Antibody substitutions against a Nocardiopsaceae carrier domain

The binder covers a patch of short helices and connecting loops on a carrier domain-containing protein from Nocardiopsaceae, where charged and polar side chains mix with a few hydrophobic ones. It is an antibody Fv, made of heavy and light variable domains. Every structure and outcome here is a computed prediction, and none rests on a binding measurement.

Target sequence: MPSQNHLPSREEVSAWLAERVARHARLRPQDVEADRPLTDYGLDSVSVFVLCGEFEDRHRVQVEPTSVWEHPTVRTLTDLLMESVAARDTLPSGTSGGDL

Starting Fv: VH: QVQLQQPGAELVKPGASVRLSCKASGYTFTNYDIYWVRQRPGQGLQSIGGIIQRIDLINFNERFKTKATLTVDKSSSIAYLQLNSLTSEDSAVYYCTRPGPGEPYTGFEYWGQGTLVTVSA VL: DIQMTQTTSSLSASLGDRVTISCRASQDINEYLNWYQQKPDGTVKLLIYYASNLQSGVSSRFSGSGSGTDYSLTIKNLEQEDIATYFCQQVYYSPDTFGGGTKLEIK

This is the structural model for those sequences.
């Protein structure tokens, strides 16, 4: 059998993002509002790029960097990250190297 | 010597409103969040919400969104919890709390002594 | 809402004992779990934050452990002053939620 599929749910991605934002802003993850601009928490575009890169590495996906520049929130960034998860999920099994 | 001072008790009638105070001292008030926690008689603790003063955010537990209003008076270093349309189910001890500086920034280090709200006809 | 379960609501032990209080989350909370002590007079004190970090000024007789969904608080060399109710709290998911509490009694 192929290895376990560790694709995250939307809830897990949203919580992960909130936790990363909270660490940056010195908050509890539960205090991060899904629809508040990330700049209100002190995250700039570089910080958002770093978060996307962490997600790419964690889940072996590619995230489209240009779409994160237009006033991202936890909700909109979750939407973007879930698109990259969905794209990976639709790949044919047995891609070259067998590594997913 | 951080202190959060709350009145000991409030007796109120059903249908009324009450505003509970939490006077902070021993630190720079606006640098820290203030949270409110409820404990009904014989029951556990339940979060109401908080004010994150550093970024002017009010975060409510959704079940309290219409029941409660959170405010601060920055000049007097007082946080307020207003409870509206009181019923007997609102009878509880209400605590104010402040987080500690320890990282990761998770725990409520300082607690007021709580205000016992009794809703009785 | 994340459900925090402390299956033992009451626990009896003797002075000098080691006791362990359990707390289970309905989902992985990534170690964002705190432990509080509530004395019979209602006074609440933070003991442990972020699963295993001992709060400043708290006795080293207290320790926290766990990950994922399963967490515990250990009290060693039980003393009279440890008579209290102990609550866990998660702060990873909104809203933050507390366990139902475990009341510790000395027999």
């Amino acid at each position: 059998m192929p290895s376990q599929n560790h694709l995250p749910s939307r809830e897990e991605v949203s919580a992960w993002l909130a936790e990363r934002v909270a660490r940056h802003a010195r908050l509890r993850p539960q205090d991060v509002e899904a629809d508040r601009p990330l700049t209100d928490y002190g995250l700039d575009s570089v910080s958002v790029f770093v978060l996307c890169g962490e997600f790419e590495d964690r889940h072996r996906v590619q995230v489209e960097p240009t779409s994160v520049w237009e006033h991202p929130t936890v909700r909109t960034l979750t939407d973007l990250l879930m698109e990259s998860v969905a794209a990976r999920d639709t790949l044919p099994s047995g891609t070259s190297g067998g590594d997913l | 010597q951080v202190q959060l001072q709350q009145p000991g008790a409030e007796l109120v009638k059903p249908g009324a409103s009450v505003r509970l105070s939490c006077k902070a001292s021993g630190y720079t008030f606006t640098n820290y969040d203030i949270y409110w926690v409820r404990q009904r008689p014989g029951q556990g603790l339940q979060s109401i919400g908080g004010i994150i003063q550093r970024i002017d955010l009010i975060n409510f537990n959704e079940r309290f969104k219409t029941k409660a209003t959170l405010t601060v008076d920055k000049s007097s270093s007082i946080a307020y919890l207003q409870l509206n349309s009181l019923t007997s189910e609102d009878s509880a001890v209400y605590y104010c709390t402040r987080p500690g500086p320890g990282e990761p920034y998770t725990g409520f280090e300082y607690w007021g002594q709580g205000t016992l709200v009794t809703v009785s006809a | 809402d994340i459900q925090m379960t402390q299956t033992t609501s009451s626990l009896s032990a003797s002075l000098g004992d080691r006791v362990t209080i359990s707390c289970r989350a309905s989902q992985d909370i990534n170690e964002y779990l705190n432990w509080y002590q509530q004395k019979p007079d209602g006074t609440v004190k933070l003991l442990i934050y972020y699963a295993s970090n001992l709060q400043s000024g708290v006795s080293s007789r207290f320790s926290g452990s766990g990950s994922g969904t399963d967490y515990s608080l250990t009290i060693k060399n039980l003393e009279q002053e440890d008579i209290a109710t102990y609550f866990c709290q998660q702060v990873y998911y909104s809203p933050d939620t507390f366990g139902g509490g475990t009341k510790l009694e000395i027999k």

Binder residues carry the prefix H: (heavy chain) or L: (light chain), and residues without a prefix belong to the target. Numbering runs sequentially along each chain and follows no antibody scheme. Each design makes one substitution in the current lead, initially the starting Fv, and is compared with that lead.

1. Problem: What does H:I52A, in CDR-H2, do to the starting Fv? Solution: The design ranks worse, and the lead stands. Isoleucine packs against L27 and D31, whereas alanine only grazes L27. Nearby H:I55 picks up contact with L27, but this apparently cannot make up for the missing bulk.

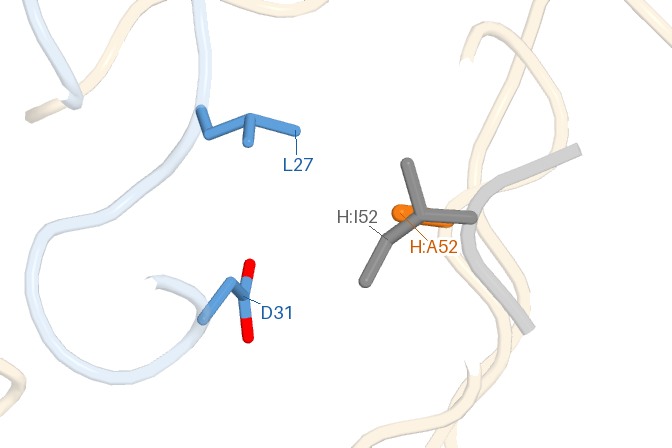
H:I52A beside L27 and D31, with the old side chain in gray, the new one in orange and target residues in blue. In every panel, a dashed line is a polar contact in that particular model; the text goes by what most predictions agree on, which may be fewer bonds.

2. Problem: How does L:D96H, in CDR-L3, fare? Solution: Predicted binding is weaker, so the substitution is dropped. Both side chains rest against Q30, and that contact does not explain the result. Elsewhere H:T106 gains hydrogen bonds to R28, but H:Y35 stops packing on R28, H:Y105 leaves R26, and L:Y32 loses its hydrogen bond to R23. Removing a negative charge near this arginine-rich surface may contribute.

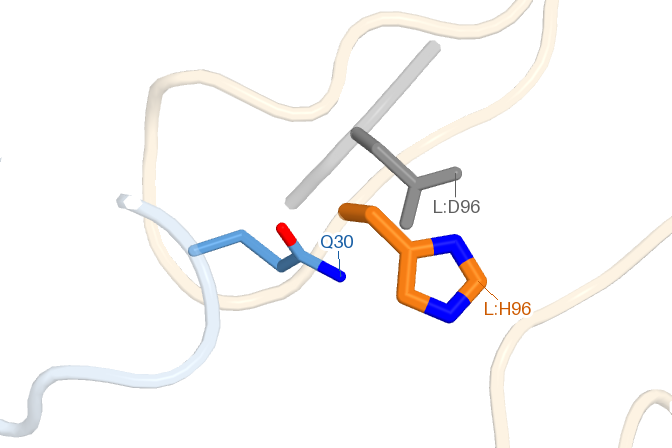
L:D96H shown with Q30 of the target.

3. Problem: What follows from H:I55F, in CDR-H2? Solution: This design ranks better and becomes the current lead. Isoleucine packs only on Y41, while phenylalanine keeps that contact and also reaches A25 and L27. These residues offer a nonpolar surface, which the broad ring probably covers more fully.

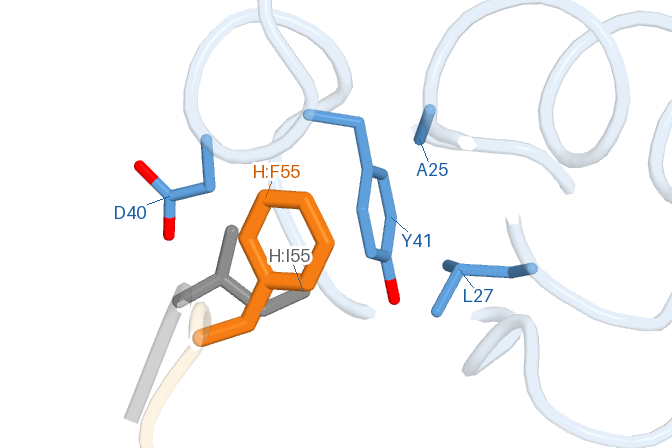
H:I55F among target residues A25, L27, D40 and Y41.

4. Problem: What is the effect of L:V91F, in CDR-L3? Solution: It ranks worse, and valine stays. Valine packs on R28 while its backbone hydrogen-bonds to the backbone of Q30. Phenylalanine retains the packing but loses that bond, and hydrogen bonds from H:Y35 to R28 and from H:N59 to Q30 also disappear. The ring probably needs more room than is available and shifts the backbones out of alignment.

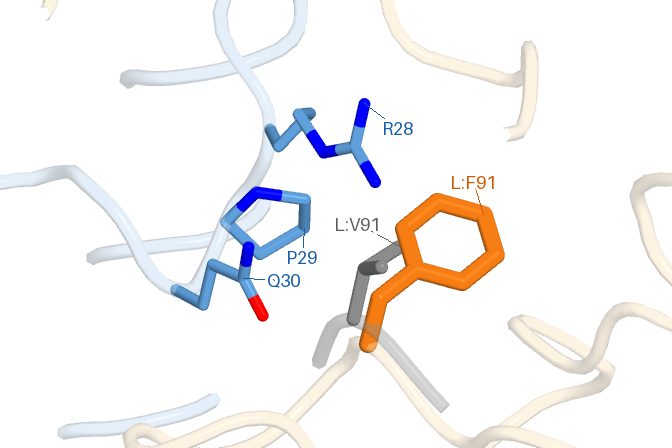
L:V91F alongside target residues R28, P29 and Q30.

5. Problem: How does the lead respond to H:R54L, in CDR-H2? Solution: Predicted binding is far weaker, and the lead is unchanged. Arginine hydrogen-bonds to the backbone of A25 and R26 and packs on R26, despite their like charges. Leucine has no stable contact with the target, and H:Y105 also loses its packing on R26. Backbone carbonyls are good acceptors for arginine's long, hydrogen-donating side chain, which a short hydrocarbon presumably cannot replace.

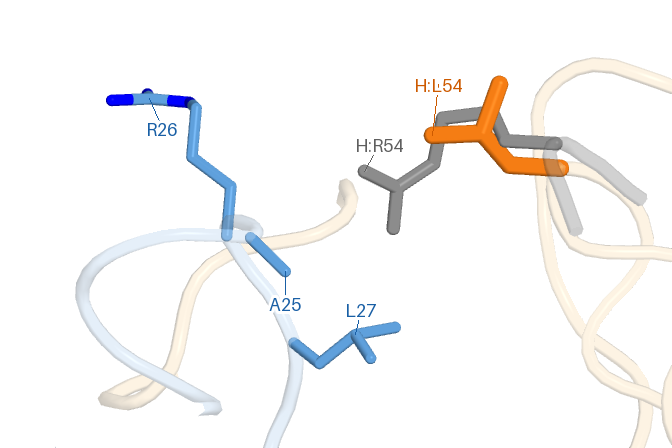
H:R54L with target residues A25, R26 and L27.

6. Problem: What happens with H:L57E, in CDR-H2? Solution: The design ranks about the same and is not adopted. Leucine packs on R36. Glutamate forms a salt bridge with R36 and packs on both it and E33, but this puts its negative charge close to that of E33. Attraction and repulsion may roughly cancel, and H:F55 also loses contact with A25.

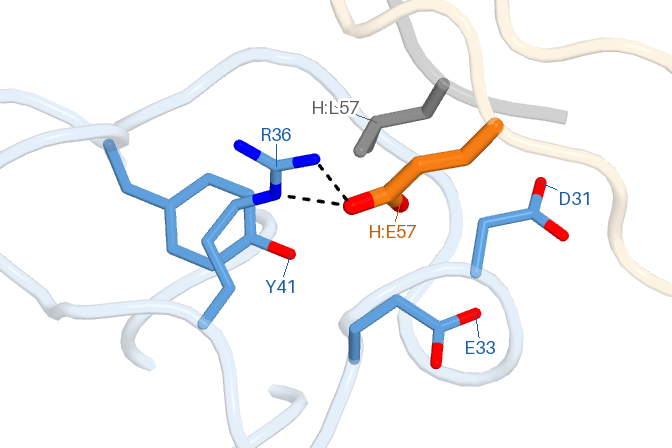
H:L57E near target residues D31, E33, R36 and Y41.

7. Problem: Where does H:R54Y, in CDR-H2, leave the design? Solution: It ranks worse, so arginine remains. Tyrosine makes no lasting target contact, giving up the hydrogen bonds to the A25 and R26 backbone and the packing on R26. H:P104 also comes away from R23. The setback is smaller than with leucine, but both results suggest that bulk cannot stand in for arginine's reach and hydrogen bonding.

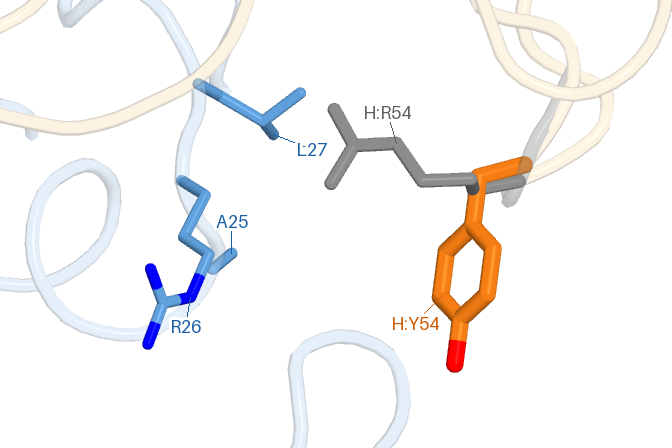
H:R54Y with target residues A25, R26 and L27.

8. Problem: What does H:N59Y, in CDR-H2, change? Solution: Predicted binding is essentially unchanged, and the lead keeps asparagine. Asparagine hydrogen-bonds to the side chain and backbone of Q30 and to D31. Tyrosine keeps a hydrogen bond to Q30 and packs against it, but gives up the other bonds. The added packing may offset the lost polar contacts.

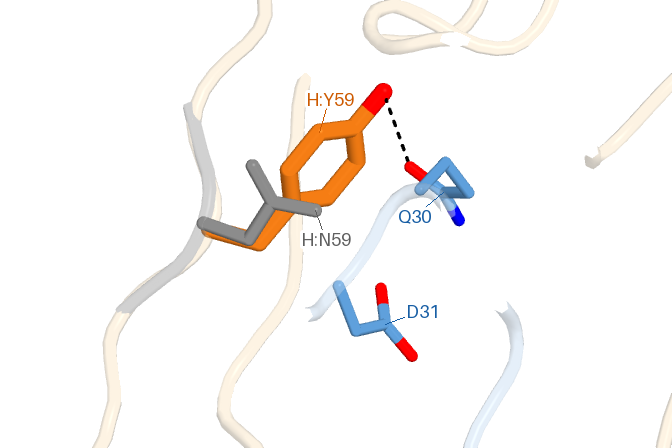
H:N59Y beside target residues Q30 and D31.

9. Problem: How does H:L57K, in CDR-H2, compare with the lead? Solution: The two rank about level, and leucine stays for this round. Lysine trades packing on R36 for packing and a salt bridge with E33, while H:F55 again loses A25. Each charge has now found a partner here without a gain, perhaps because E33 and R36 lie so close together that either charge also meets its like.

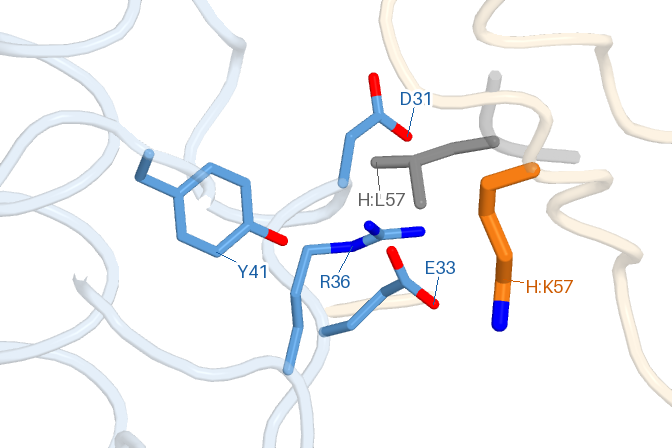
H:L57K near target residues D31, E33, R36 and Y41.

10. Problem: What comes of H:Y32A, in CDR-H1? Solution: The ranking hardly moves, and the substitution is not kept. Tyrosine only brushes R26, and alanine makes no consistent contact. Some neighboring contacts shift, but the ring appears to add little at this edge of the interface.

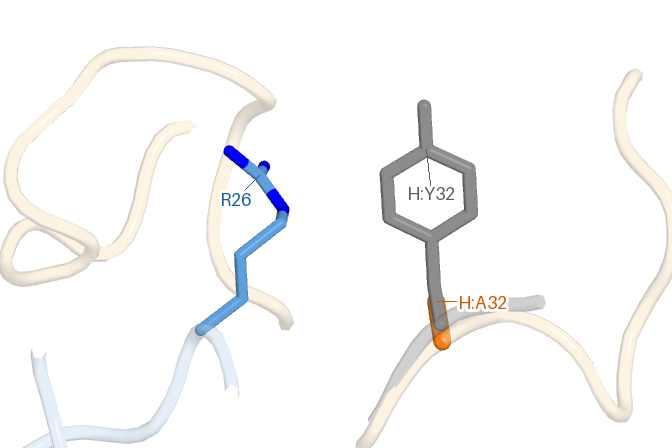
H:Y32A shown with R26 of the target.

11. Problem: What does L:S94H, in CDR-L3, do? Solution: Predicted binding is stronger, and the new current lead carries H:I55F+L:S94H. Serine simply rests against Q30, whereas histidine also hydrogen-bonds to its side chain and backbone. H:N59 loses its own bond to that backbone in the exchange. The larger ring, able to donate or accept hydrogen bonds, plausibly suits glutamine better.

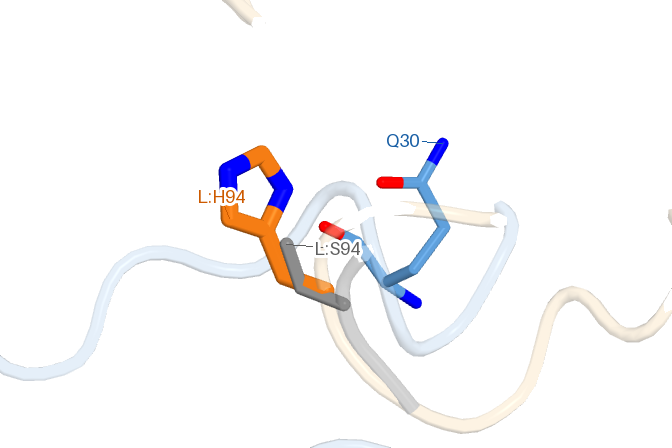
L:S94H next to Q30 of the target.

12. Problem: How does H:Y105L, in CDR-H3, turn out? Solution: It ranks much like the lead, which keeps tyrosine. Tyrosine packs on R26 and L27, and leucine covers both and R28 as well. The position seems to supply nonpolar contact along this loop without needing a ring or a hydroxyl.

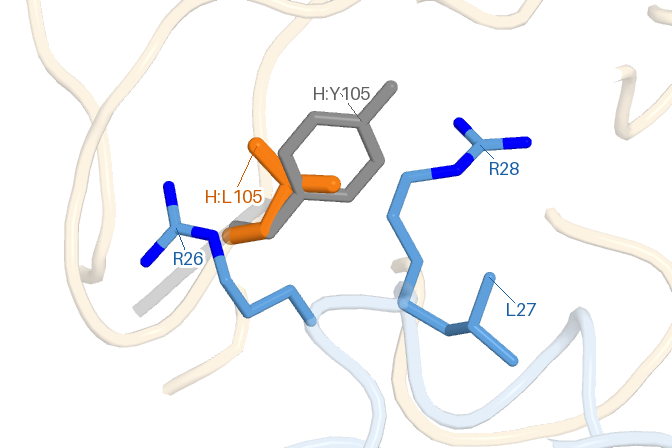
H:Y105L along target residues R26, L27 and R28.

13. Problem: What is the result of H:T106Y, in CDR-H3? Solution: The design ranks worse and is set aside. Threonine and tyrosine both make only glancing contact with R28, so the cause seems indirect. Neighboring H:Y105 moves from R26 to R23, L:Y50 loses its hydrogen bond to R23, and L:D96 loses one to Q30. The larger side chain may rearrange CDR-H3 at the light chain's expense.

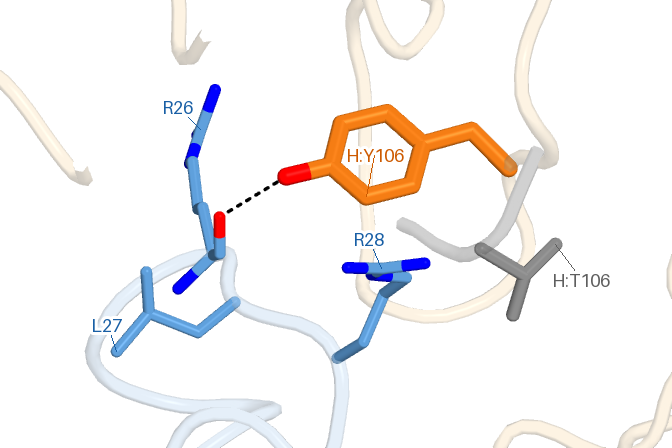
H:T106Y with target residues R26, L27 and R28.

14. Problem: What follows from H:L57Y, in CDR-H2? Solution: It ranks better, making H:I55F+H:L57Y+L:S94H the current lead. In the preceding lead, leucine packs on R36 and Y41. Tyrosine keeps both, adds E33, and hydrogen-bonds to Y41 and the backbone of D31, while H:N59 regains its bond to the Q30 backbone. Unlike glutamate or lysine, a neutral ring can lie against both charged residues without repulsion, which together with the hydroxyl's bonds probably explains the gain.

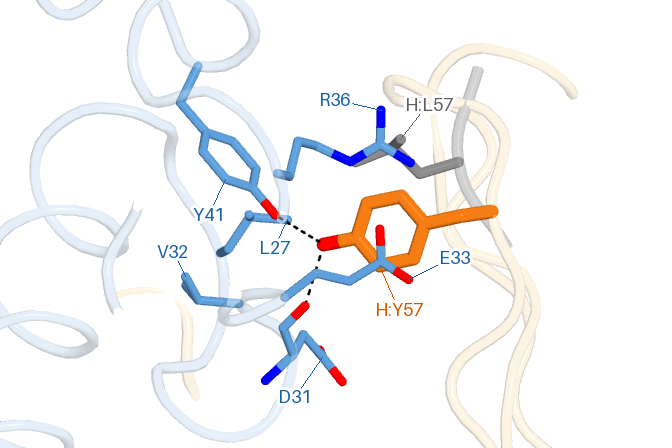
H:L57Y among target residues L27, D31, V32, E33, R36 and Y41.

15. Problem: What effect does H:N31W, in CDR-H1, have? Solution: Predicted binding stays about where it was, and the lead is retained. Asparagine has no persistent target contact. With tryptophan, the backbone at this position hydrogen-bonds to R26, but the large ring finds nothing to pack on, which may be why it brings no benefit.

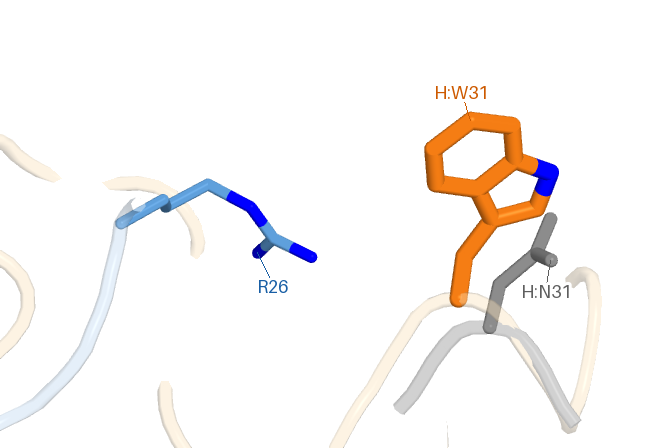
H:N31W shown with R26 of the target.

16. Problem: How does L:Y93P, in CDR-L3, fare? Solution: It ranks far worse, and tyrosine stays. Tyrosine packs on E11 and A15 in a target helix, whereas proline leaves both and only skims Q30. L:Y92 gains packing on A18 and Q30, but L:Y32 loses its hydrogen bonds to E19 and R23, and H:P104 leaves R23. Proline restricts the backbone, so it may reshape the loop as well as remove the ring, and this design cannot separate the two effects.

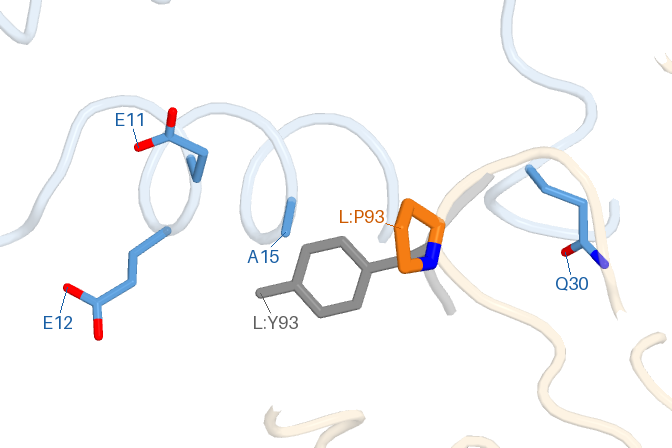
L:Y93P with target residues E11, E12, A15 and Q30.

The best design overall is H:I55F+H:L57Y+L:S94H, which ranks far better than the starting Fv and has a confidently predicted interface.

Final Fv: VH: QVQLQQPGAELVKPGASVRLSCKASGYTFTNYDIYWVRQRPGQGLQSIGGIIQRFDYINFNERFKTKATLTVDKSSSIAYLQLNSLTSEDSAVYYCTRPGPGEPYTGFEYWGQGTLVTVSA VL: DIQMTQTTSSLSASLGDRVTISCRASQDINEYLNWYQQKPDGTVKLLIYYASNLQSGVSSRFSGSGSGTDYSLTIKNLEQEDIATYFCQQVYYHPDTFGGGTKLEIK

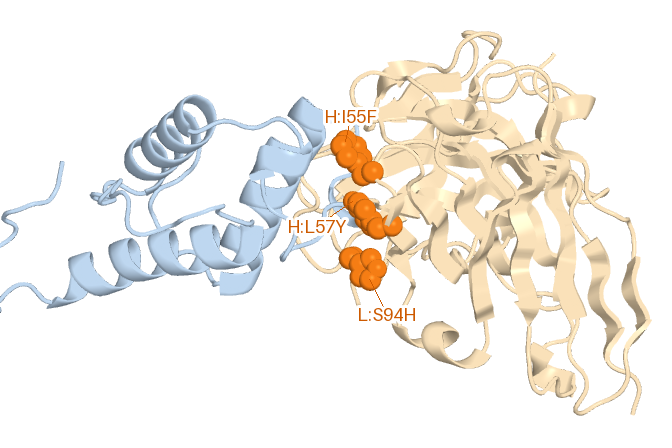
The whole final complex, with the target in pale blue, the binder in pale orange and side chains that differ from the start as orange spheres.

The predictions favor a binder that follows the target from A25 to D31 and packs on the surfaces to either side. In CDR-H2, they favor arginine at H:54 for the A25 and R26 backbone, and isoleucine over alanine at H:52 beside D31. Phenylalanine at H:55 suits A25, L27 and Y41, and tyrosine at H:57 combines packing on E33, R36 and Y41 with hydrogen bonding.

In CDR-L3, they favor compact valine at L:91, tyrosine at L:93 against E11 and A15, and aspartate over histidine at L:96. Histidine suits L:94 beside Q30, although the final model shows only its packing, so its hydrogen bonds are less certain. H:Y35, L:Y32, L:Y50 and L:Y92 also line the interface, but are not varied here.

There is latitude at H:31, H:32, H:59 and H:105, and neither charge at H:57 brings a predicted gain. The predictions argue against replacing H:R54 with leucine or tyrosine, shrinking H:I52 to alanine, placing a large ring at L:91 or H:106, and putting proline at L:93.